The binder covers a surface of LSm3, a U6 snRNA-associated Sm-like protein, where a helix lies beside several strands and greasy side chains are flanked by charged ones.

Target sequence: MVDNVDPQQTTNTIEEPLDLFRLSLDEQIYVKMRNDRELRGRLHAYDQHLNIILGNVEETIYKSTKRNIPMLFVQGDGVVLVALH

Starting nanobody: QVQLQESGGGLVQAGGSLRLSCAASGRSISNYIMGWFRKAPGKEREFVAAIGPSGRRTYYADSVKGRFAFSRDNAKNTVYLQMNSLKPEDTAVYYCVAAQNLYLLGYSSGNVDYWGQGTQVTVSS

The two are predicted to dock like this:
Amino acid sequence: MVDNVDPQQTTNTIEEPLDLFRLSLDEQIYVKMRNDRELRGRLHAYDQHLNIILGNVEETIYKSTKRNIPMLFVQGDGVVLVALH
Amino acid sequence: QVQLQESGGGLVQAGGSLRLSCAASGRSISNYIMGWFRKAPGKEREFVAAIGPSGRRTYYADSVKGRFAFSRDNAKNTVYLQMNSLKPEDTAVYYCVAAQNLYLLGYSSGNVDYWGQGTQVTVSS
């Protein structure tokens, strides 16, 4: 095993050959949570545990109740699905 | 349902250039990460390049960095891979791919939602 390359650690990355979250920074994303909450917002930051910071968030509860949240921390253990929107 | 059709492959001398195109149909690709993978005989499929939905962010495999340039034209629903300074080791079938789902609980991280049919690139010495 030869690993003498300076690791260019990204501050908020999943360590995968194709890092879809890094390619999606500052893009509009959709997050589905375990509790029937849906979030639409701009991806500001993430970490290896899918803890996510979203901006300009539209939260939809049970597909009917909506509210707007300027900045939201999303704990990764509640995340079911993340997709580009 | 997104269908991806590659074109632009062929035979080229070492040091030469080719431009691959991938035209999408069925849906707009403006909300997709687009990418290229390649498969050479006797080798595993390998990542080549990826580009974010807006085109602002790109990522390249080390083996092609500085020689290949990935771009997208969302108005034409098409992406392009400019391949310069080609080497015999670039010989492979090149596949266009699209990804929209970044994460789904309960599934392994495959990440690719759609695959194209592939186009052959052959670089002769």
């Amino acid at each position: 095993m030869v690993d003498n390359v300076d690791p260019q650690q990204t501050t908020n990355t999943i360590e995968e050959p194709l890092d879809l979250f890094r390619l999606s920074l500052d893009e509009q994303i959709y997050v589905k949570m375990r509790n029937d909450r849906e979030l639409r917002g701009r991806l500001h930051a993430y970490d290896q545990h899918l803890n996510i910071i979203l901006g300009n968030v539209e939260e939809t509860i049970y597909k009917s109740t909506k509210r707007n949240i300027p900045m939201l921390f999303v704990q990764g253990d509640g995340v079911v699905l993340v997709a580009l929107h | 349902q997104v269908q991806l059709q590659e074109s632009g492959g062929g035979l080229v001398q070492a040091g030469g250039s080719l431009r691959l195109s991938c035209a999408a149909s069925g849906r707009s690709i403006s909300n997709y990460i687009m990418g290229w993978f390649r498969k050479a005989p006797g080798k595993e499929r390998e990542f080549v390049a990826a580009i974010g939905p807006s085109g602002r962010r790109t990522y390249y495999a080390d083996s092609v960095k500085g020689r290949f340039a990935f771009s997208r034209d969302n108005a034409k629903n098409t992406v392009y891979l400019q391949m310069n300074s080609l080497k015999p080791e670039d010989t492979a079938v090149y596949y266009c791919v699209a990804a929209q789902n970044l994460y789904l609980l309960g599934y392994s991280s495959g990440n690719v939602d759609y695959w194209g049919q592939g186009t052959q690139v052959t670089v002769s010495s």

Numbering is sequential along each chain, with no antibody scheme applied. All structures here are models, and every effect on binding is predicted from them rather than measured. Each variant is compared with the template, the best design up to that point.

## Variant 1: L105→E

L105, in CDR3, rests on target V80 and shares a backbone hydrogen bond with it. What does L105→E do?

Prediction: The variant is expected to be a stronger binder and becomes the template. E105 keeps both contacts and adds a salt bridge to target R34, the likely source of the gain.

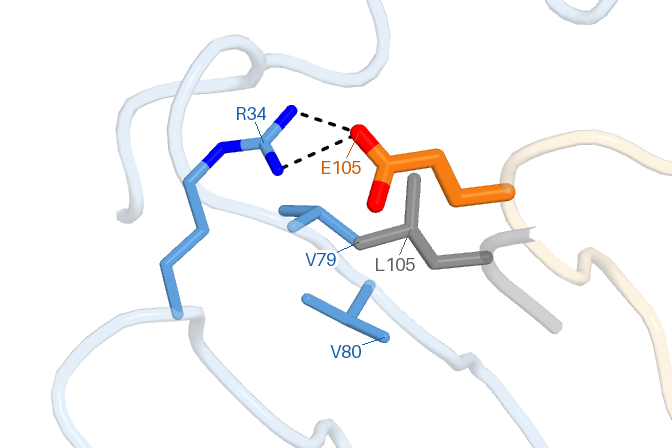
L105→E near target R34, V79 and V80, with the old side chain gray, the new one orange and target residues blue. Here and below, any dashes link polar atoms that lie close in one sampled model; the discussion ignores those that don't recur across predictions.

## Variant 2: I33→W

In CDR1, I33 sits against target L20, L23 and L84. How does I33→W fare?

Prediction: A far weaker binder is expected. The model finds no reliable placement for it, perhaps because tryptophan is too bulky to fit among the three leucines.

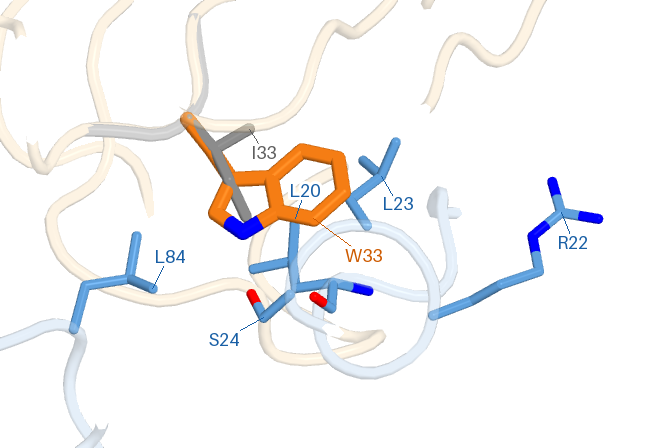
I33→W overlaid on the template's pose, near target L20, L23 and L84.

## Variant 3: Y59→E/N111→S

Y59 in CDR2 grazes target R22 and L23, while N111 in CDR3 leans on target L20. What follows from Y59→E/N111→S?

Prediction: This pair is expected to make a stronger binder, and both edits enter the template. E59 forms a salt bridge with target R22 and lies against L23, while S111 has no lasting contact. Binder R56 gains a hydrogen bond to the backbone of target D26, though binder R57 now sits near the similarly charged R22. The bridge may explain the gain, but neither edit is tested alone.

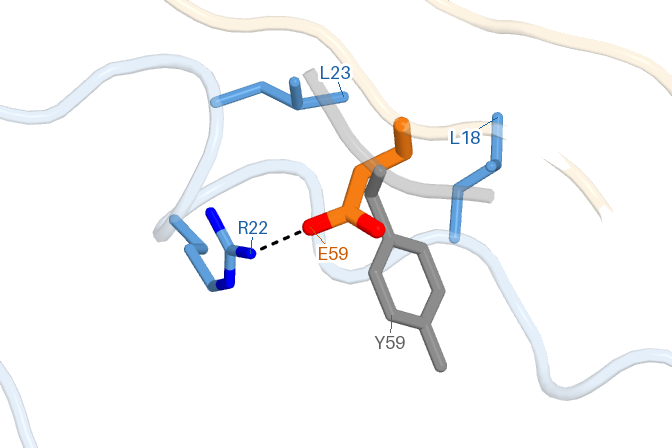
Y59→E with target L18, R22 and L23.

## Variant 4: N101→L

N101 in CDR3 only brushes target L20, L81, V82 and A83. What about N101→L?

Prediction: Leucine is expected to give a stronger binder, and it joins the template. L101 settles against target L81, plausibly burying greasy surface that the polar asparagine covered poorly.

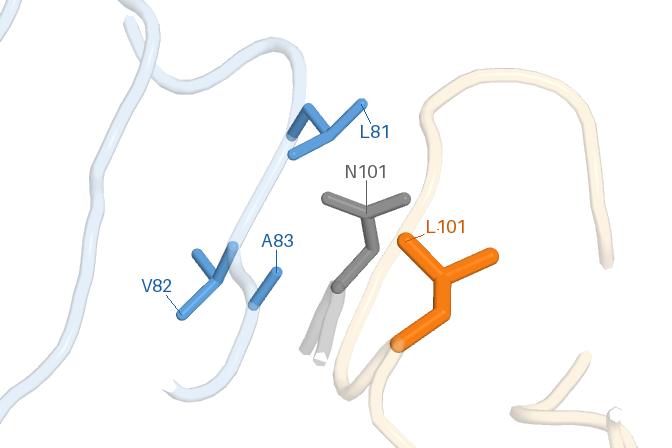
N101→L beside target L81, V82 and A83.

## Variant 5: Y103→F

Y103 in CDR3 contacts target F21, L50, V79, V80 and V82, with a backbone hydrogen bond to V82. Does losing the hydroxyl through Y103→F matter?

Prediction: Expected binding is about the same, and the template stands. F103 keeps every contact, suggesting that the ring does the work.

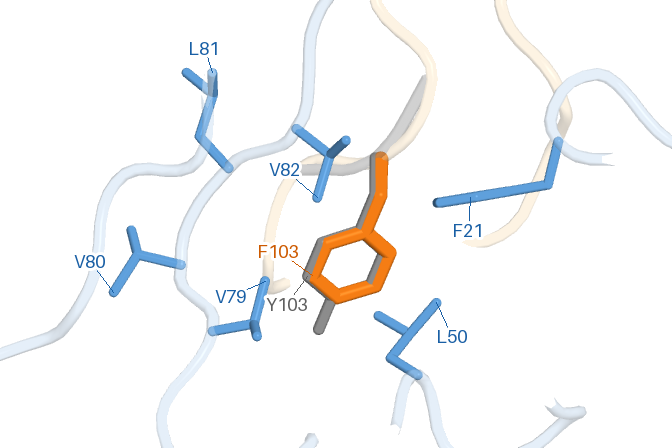
Y103→F among target F21, L50 and V79 to V82.

## Variant 6: G110→S

G110 in CDR3 has only a glancing contact with target L20. What does G110→S bring?

Prediction: No real change in binding is expected, so glycine stays. S110 makes no persistent contact and probably lies outside the working interface.

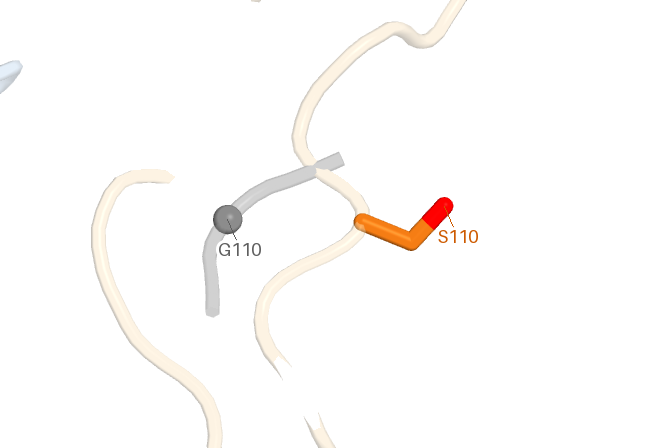
G110→S, with no target residue close enough to draw.

## Variant 7: L102→M

L102 in CDR3 nestles among target L20, F21, V82, A83 and L84, and its backbone hydrogen-bonds to V82. How does L102→M compare?

Prediction: The variant is expected to bind about as well and is not adopted. The pose shifts, and M102 keeps those contacts while reaching target S24 and I29. A flexible, greasy chain apparently fits as well as leucine.

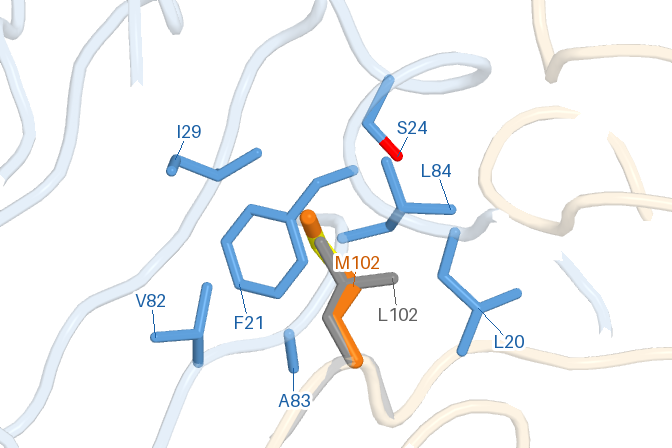
L102→M among target L20, F21, S24, I29 and V82 to L84.

## Variant 8: L101→N/E105→L

L101 lies on target L81, and E105 holds target V80 and R34. What happens when L101→N/E105→L restores the starting residues?

Prediction: The result is expected to be a weaker binder. The pose moves, the R34 salt bridge disappears, and N101 merely skims L81. This agrees with the earlier gains from each edit separately.

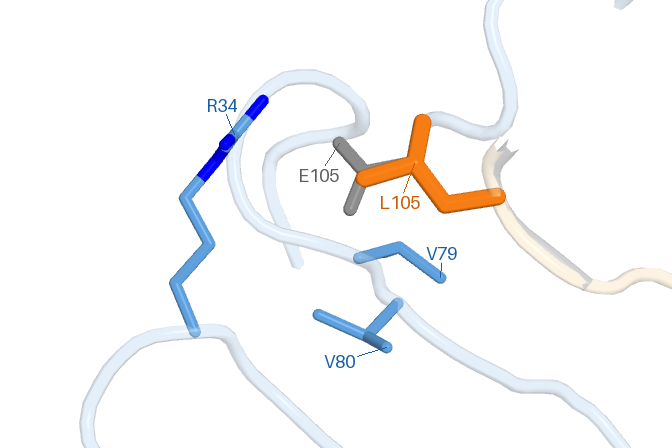
E105→L near target R34, V79 and V80.

## Variant 9: Q100→L

Q100 in CDR3 rests on target L84, and their backbones share a hydrogen bond. What comes of Q100→L?

Prediction: Neither a stronger nor a weaker binder is expected, and glutamine remains. L100 preserves both contacts, so the backbone may matter more here than the side chain.

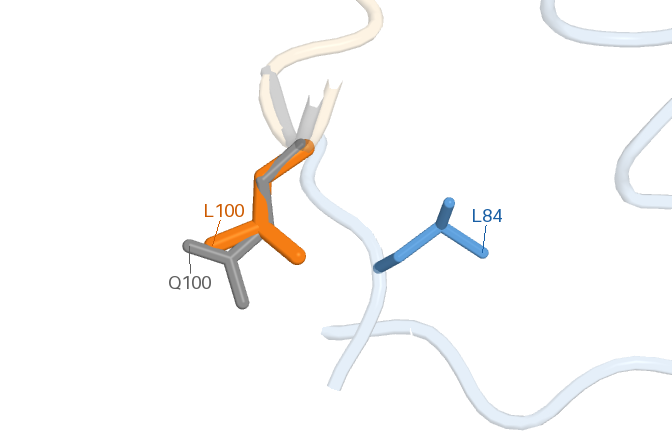
Q100→L beside target L84.

## Variant 10: L101→I

L101 covers target L81. Does moving its branch point with L101→I make a difference?

Prediction: Binding is expected to hold level, leaving the template unchanged. I101 still covers L81, so either greasy shape seems to serve.

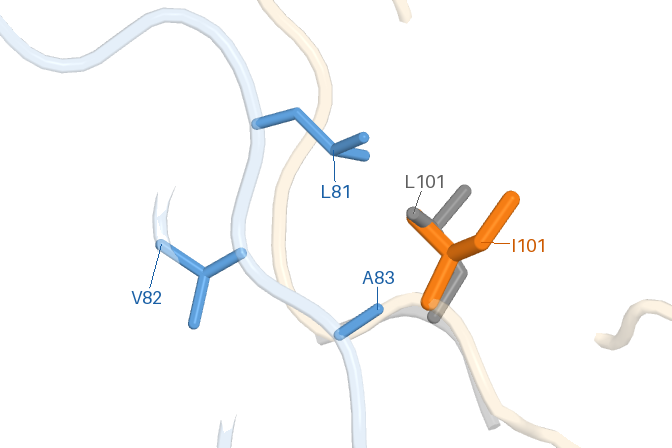
L101→I beside target L81, V82 and A83.

## Variant 11: R56→K

R56 in CDR2 forms a salt bridge with target E27 but also lies near the positive target R42. What is the effect of R56→K?

Prediction: An equally good binder is expected, and arginine is retained. The pose shifts and K56 holds no steady contact. Losing an attraction and a repulsion together may roughly cancel out.

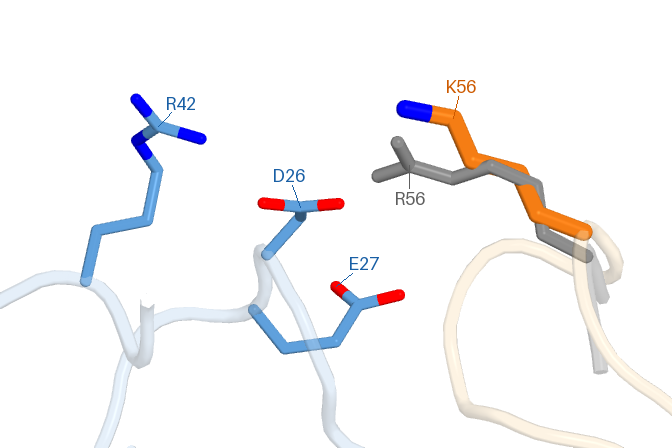
R56→K near target D26, E27 and R42.

## Variant 12: L102→Y

L102 occupies the site between target L20, F21 and V82 to L84. How does the site respond to L102→Y?

Prediction: Tyrosine is expected to make a much weaker binder. In the shifted pose, Y102 touches only target L81, and the backbone bonds from binder positions 100 and 102 are gone. A rigid ring with a polar tip probably cannot settle where leucine and methionine do.

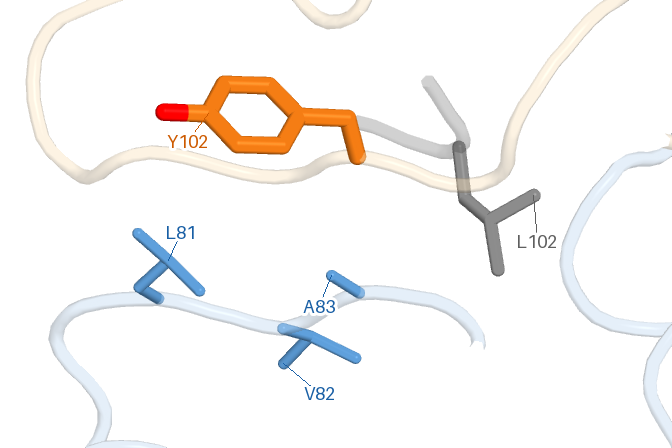
L102→Y near target L81, V82 and A83.

## Variant 13: L104→V

L104 in CDR3 also leans on target L81. What does shortening it with L104→V do?

Prediction: Little difference in binding is expected, and leucine stays. Despite a shift in pose, V104 still reaches L81, so the extra length seems unnecessary.

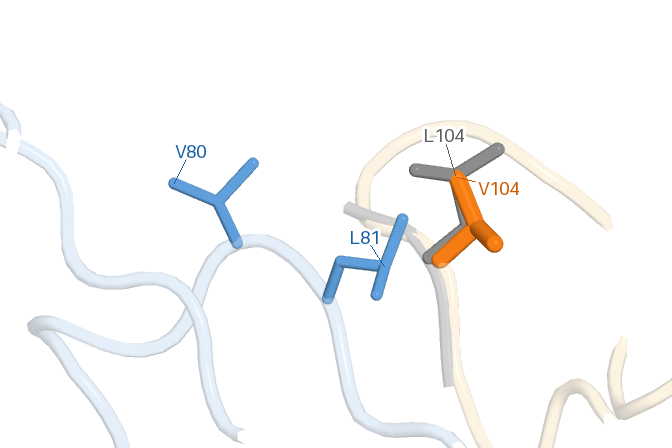
L104→V beside target V80 and L81.

## Variant 14: Y32→V

Y32 in CDR1 scarcely meets target L84. Where does Y32→V leave the design?

Prediction: It is expected to be a comparable binder, so the template is kept. V32 is just as marginal, suggesting that this side chain adds little to the interface.

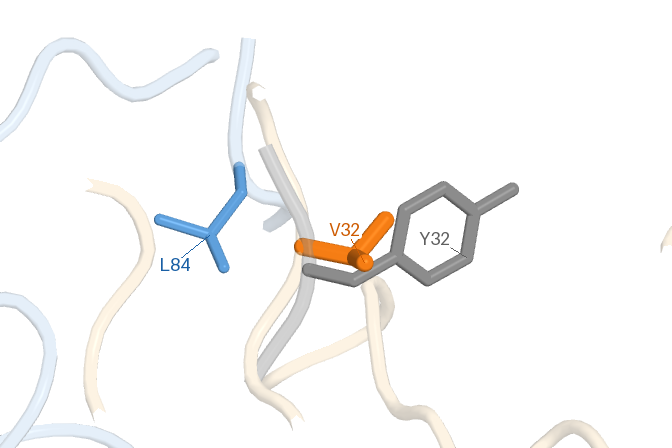
Y32→V near target L84.

## Variant 15: S54→Y/G110→D

S54 in CDR2 hydrogen-bonds to target E27 through both backbone and side chain, while G110 grazes target L20. What is the outcome of S54→Y/G110→D?

Prediction: Together they are expected to yield a far weaker binder. The pose changes, Y54 loses both bonds, D110 finds no stable partner, and binder L102 slips off target L84. The lost bonds are a plausible cause, but the aspartate could also contribute.

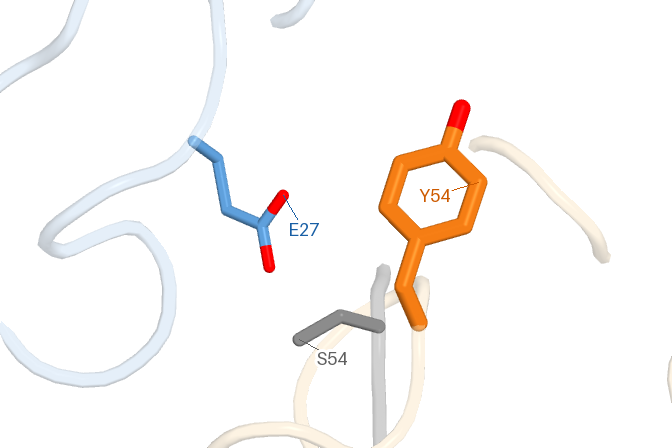
S54→Y beside target E27.

## Variant 16: I51→N/L102→F

I51 in CDR2 just brushes target L23, and L102 sits between the target's helix and its V82 to L84 stretch. How does I51→N/L102→F turn out?

Prediction: A weaker binder is expected. N51 remains peripheral. F102 keeps leucine's contacts and adds target S24, but the pose shifts and binder Y103 loses target F21. The ring may crowd its neighbour, although N51 could share the blame.

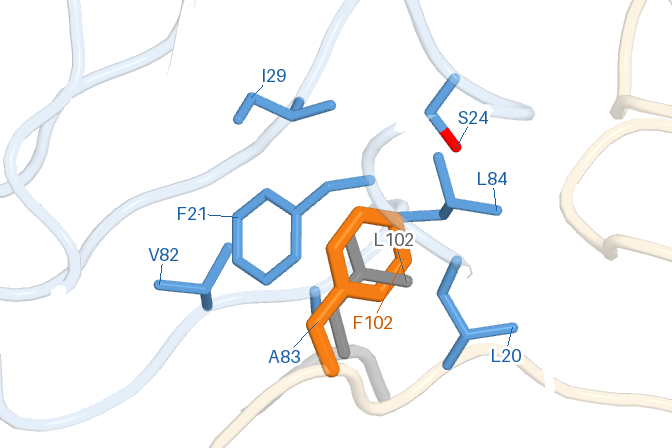
L102→F among target L20, F21, S24, I29 and V82 to L84.

## Variant 17: Y103→D

The ring of Y103 lies among target F21, L50, V79, V80 and V82. What does Y103→D do there?

Prediction: This variant is expected to be a much weaker binder. The pose rearranges, D103 touches only target L81, and the backbone bonds from binder positions 100 and 103 break. A short, charged side chain likely cannot replace a ring in this greasy patch.

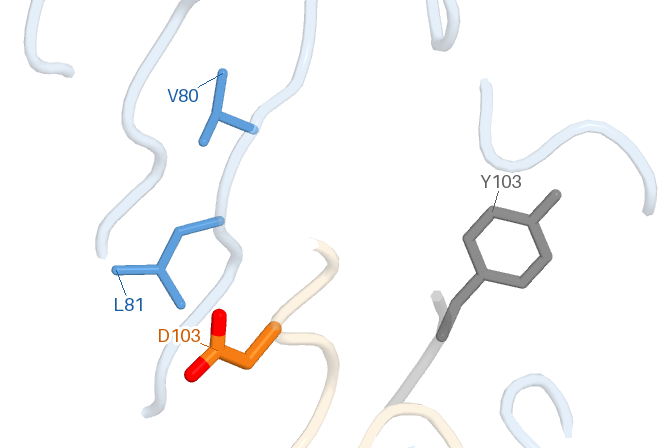
Y103→D near target V80 and L81.

## Variant 18: R56→Y/Y103→D

R56 pairs with target E27, and Y103 fills the patch around target F21 and L50. What happens with R56→Y/Y103→D?

Prediction: Expect a far weaker binder. In the altered pose, Y56 hardly reaches target D26 and E27, and D103 only grazes target L81. Y103→D causes a large loss alone, so the effect of Y56 is unclear.

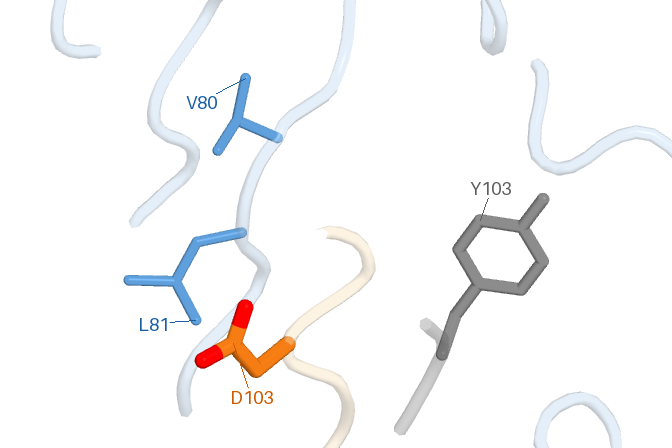
Y103→D near target V80 and L81.

## Variant 19: L101→I/L102→F

L101 rests on target L81, and L102 on target L20, F21 and V82 to L84. How does L101→I/L102→F compare?

Prediction: The combination is expected to be a weaker binder. The pose shifts, I101 loosens from L81, and F102 reaches target S24 and I29 while binder Y103 again loses F21. Because L101→I alone is neutral, the phenylalanine is the likelier cause.

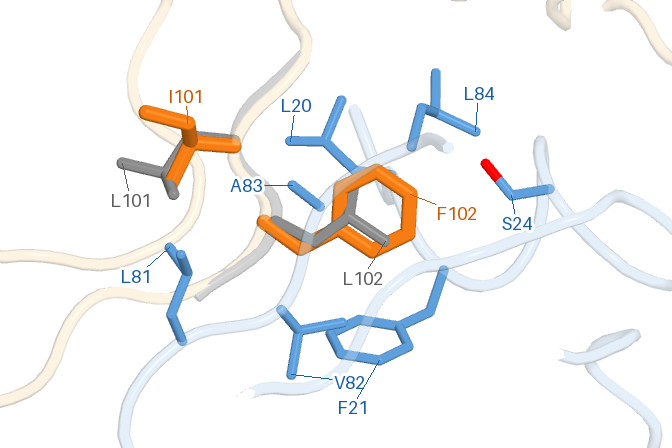
L101→I/L102→F with target L20, F21, S24 and L81 to L84.

## What the target wants

The best design is variant 4, carrying Y59→E/N101→L/L105→E/N111→S. It is expected to be a far stronger binder than the starting nanobody, and its interface is modelled with confidence.

Final sequence: QVQLQESGGGLVQAGGSLRLSCAASGRSISNYIMGWFRKAPGKEREFVAAIGPSGRRTEYADSVKGRFAFSRDNAKNTVYLQMNSLKPEDTAVYYCVAAQLLYLEGYSSGSVDYWGQGTQVTVSS

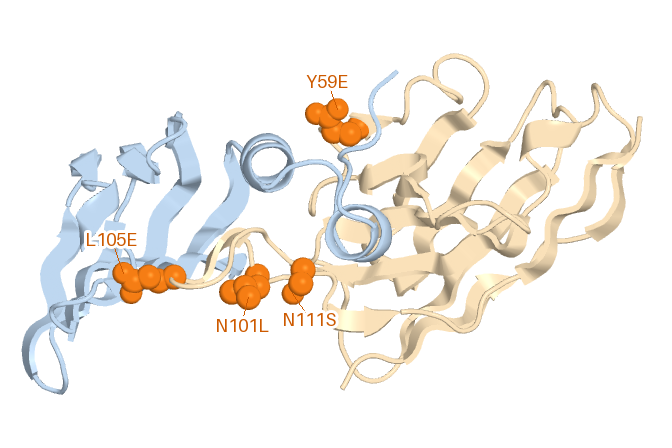
The final complex, with the target pale blue, the binder pale orange and side chains that differ from the start as orange spheres.

The predictions favor a CDR3 that runs along target V80 to L84, held by backbone hydrogen bonds from binder positions 100, 102, 103 and 105. Its side chains should be leucine or isoleucine at 101, leucine or methionine at 102, and tyrosine or phenylalanine at 103. Binder I33 adds greasy contact with target L20, L23 and L84.

Around this core, the models favor glutamate at binder 105 for target R34. Less certainly, they favor glutamate at 59 for target R22 and serine at 54 for target E27. Binder positions 32, 56, 100, 104 and 110 each tolerate the one edit tested alone. The predictions argue against tryptophan at 33, aromatic rings at 102 and aspartate at 103.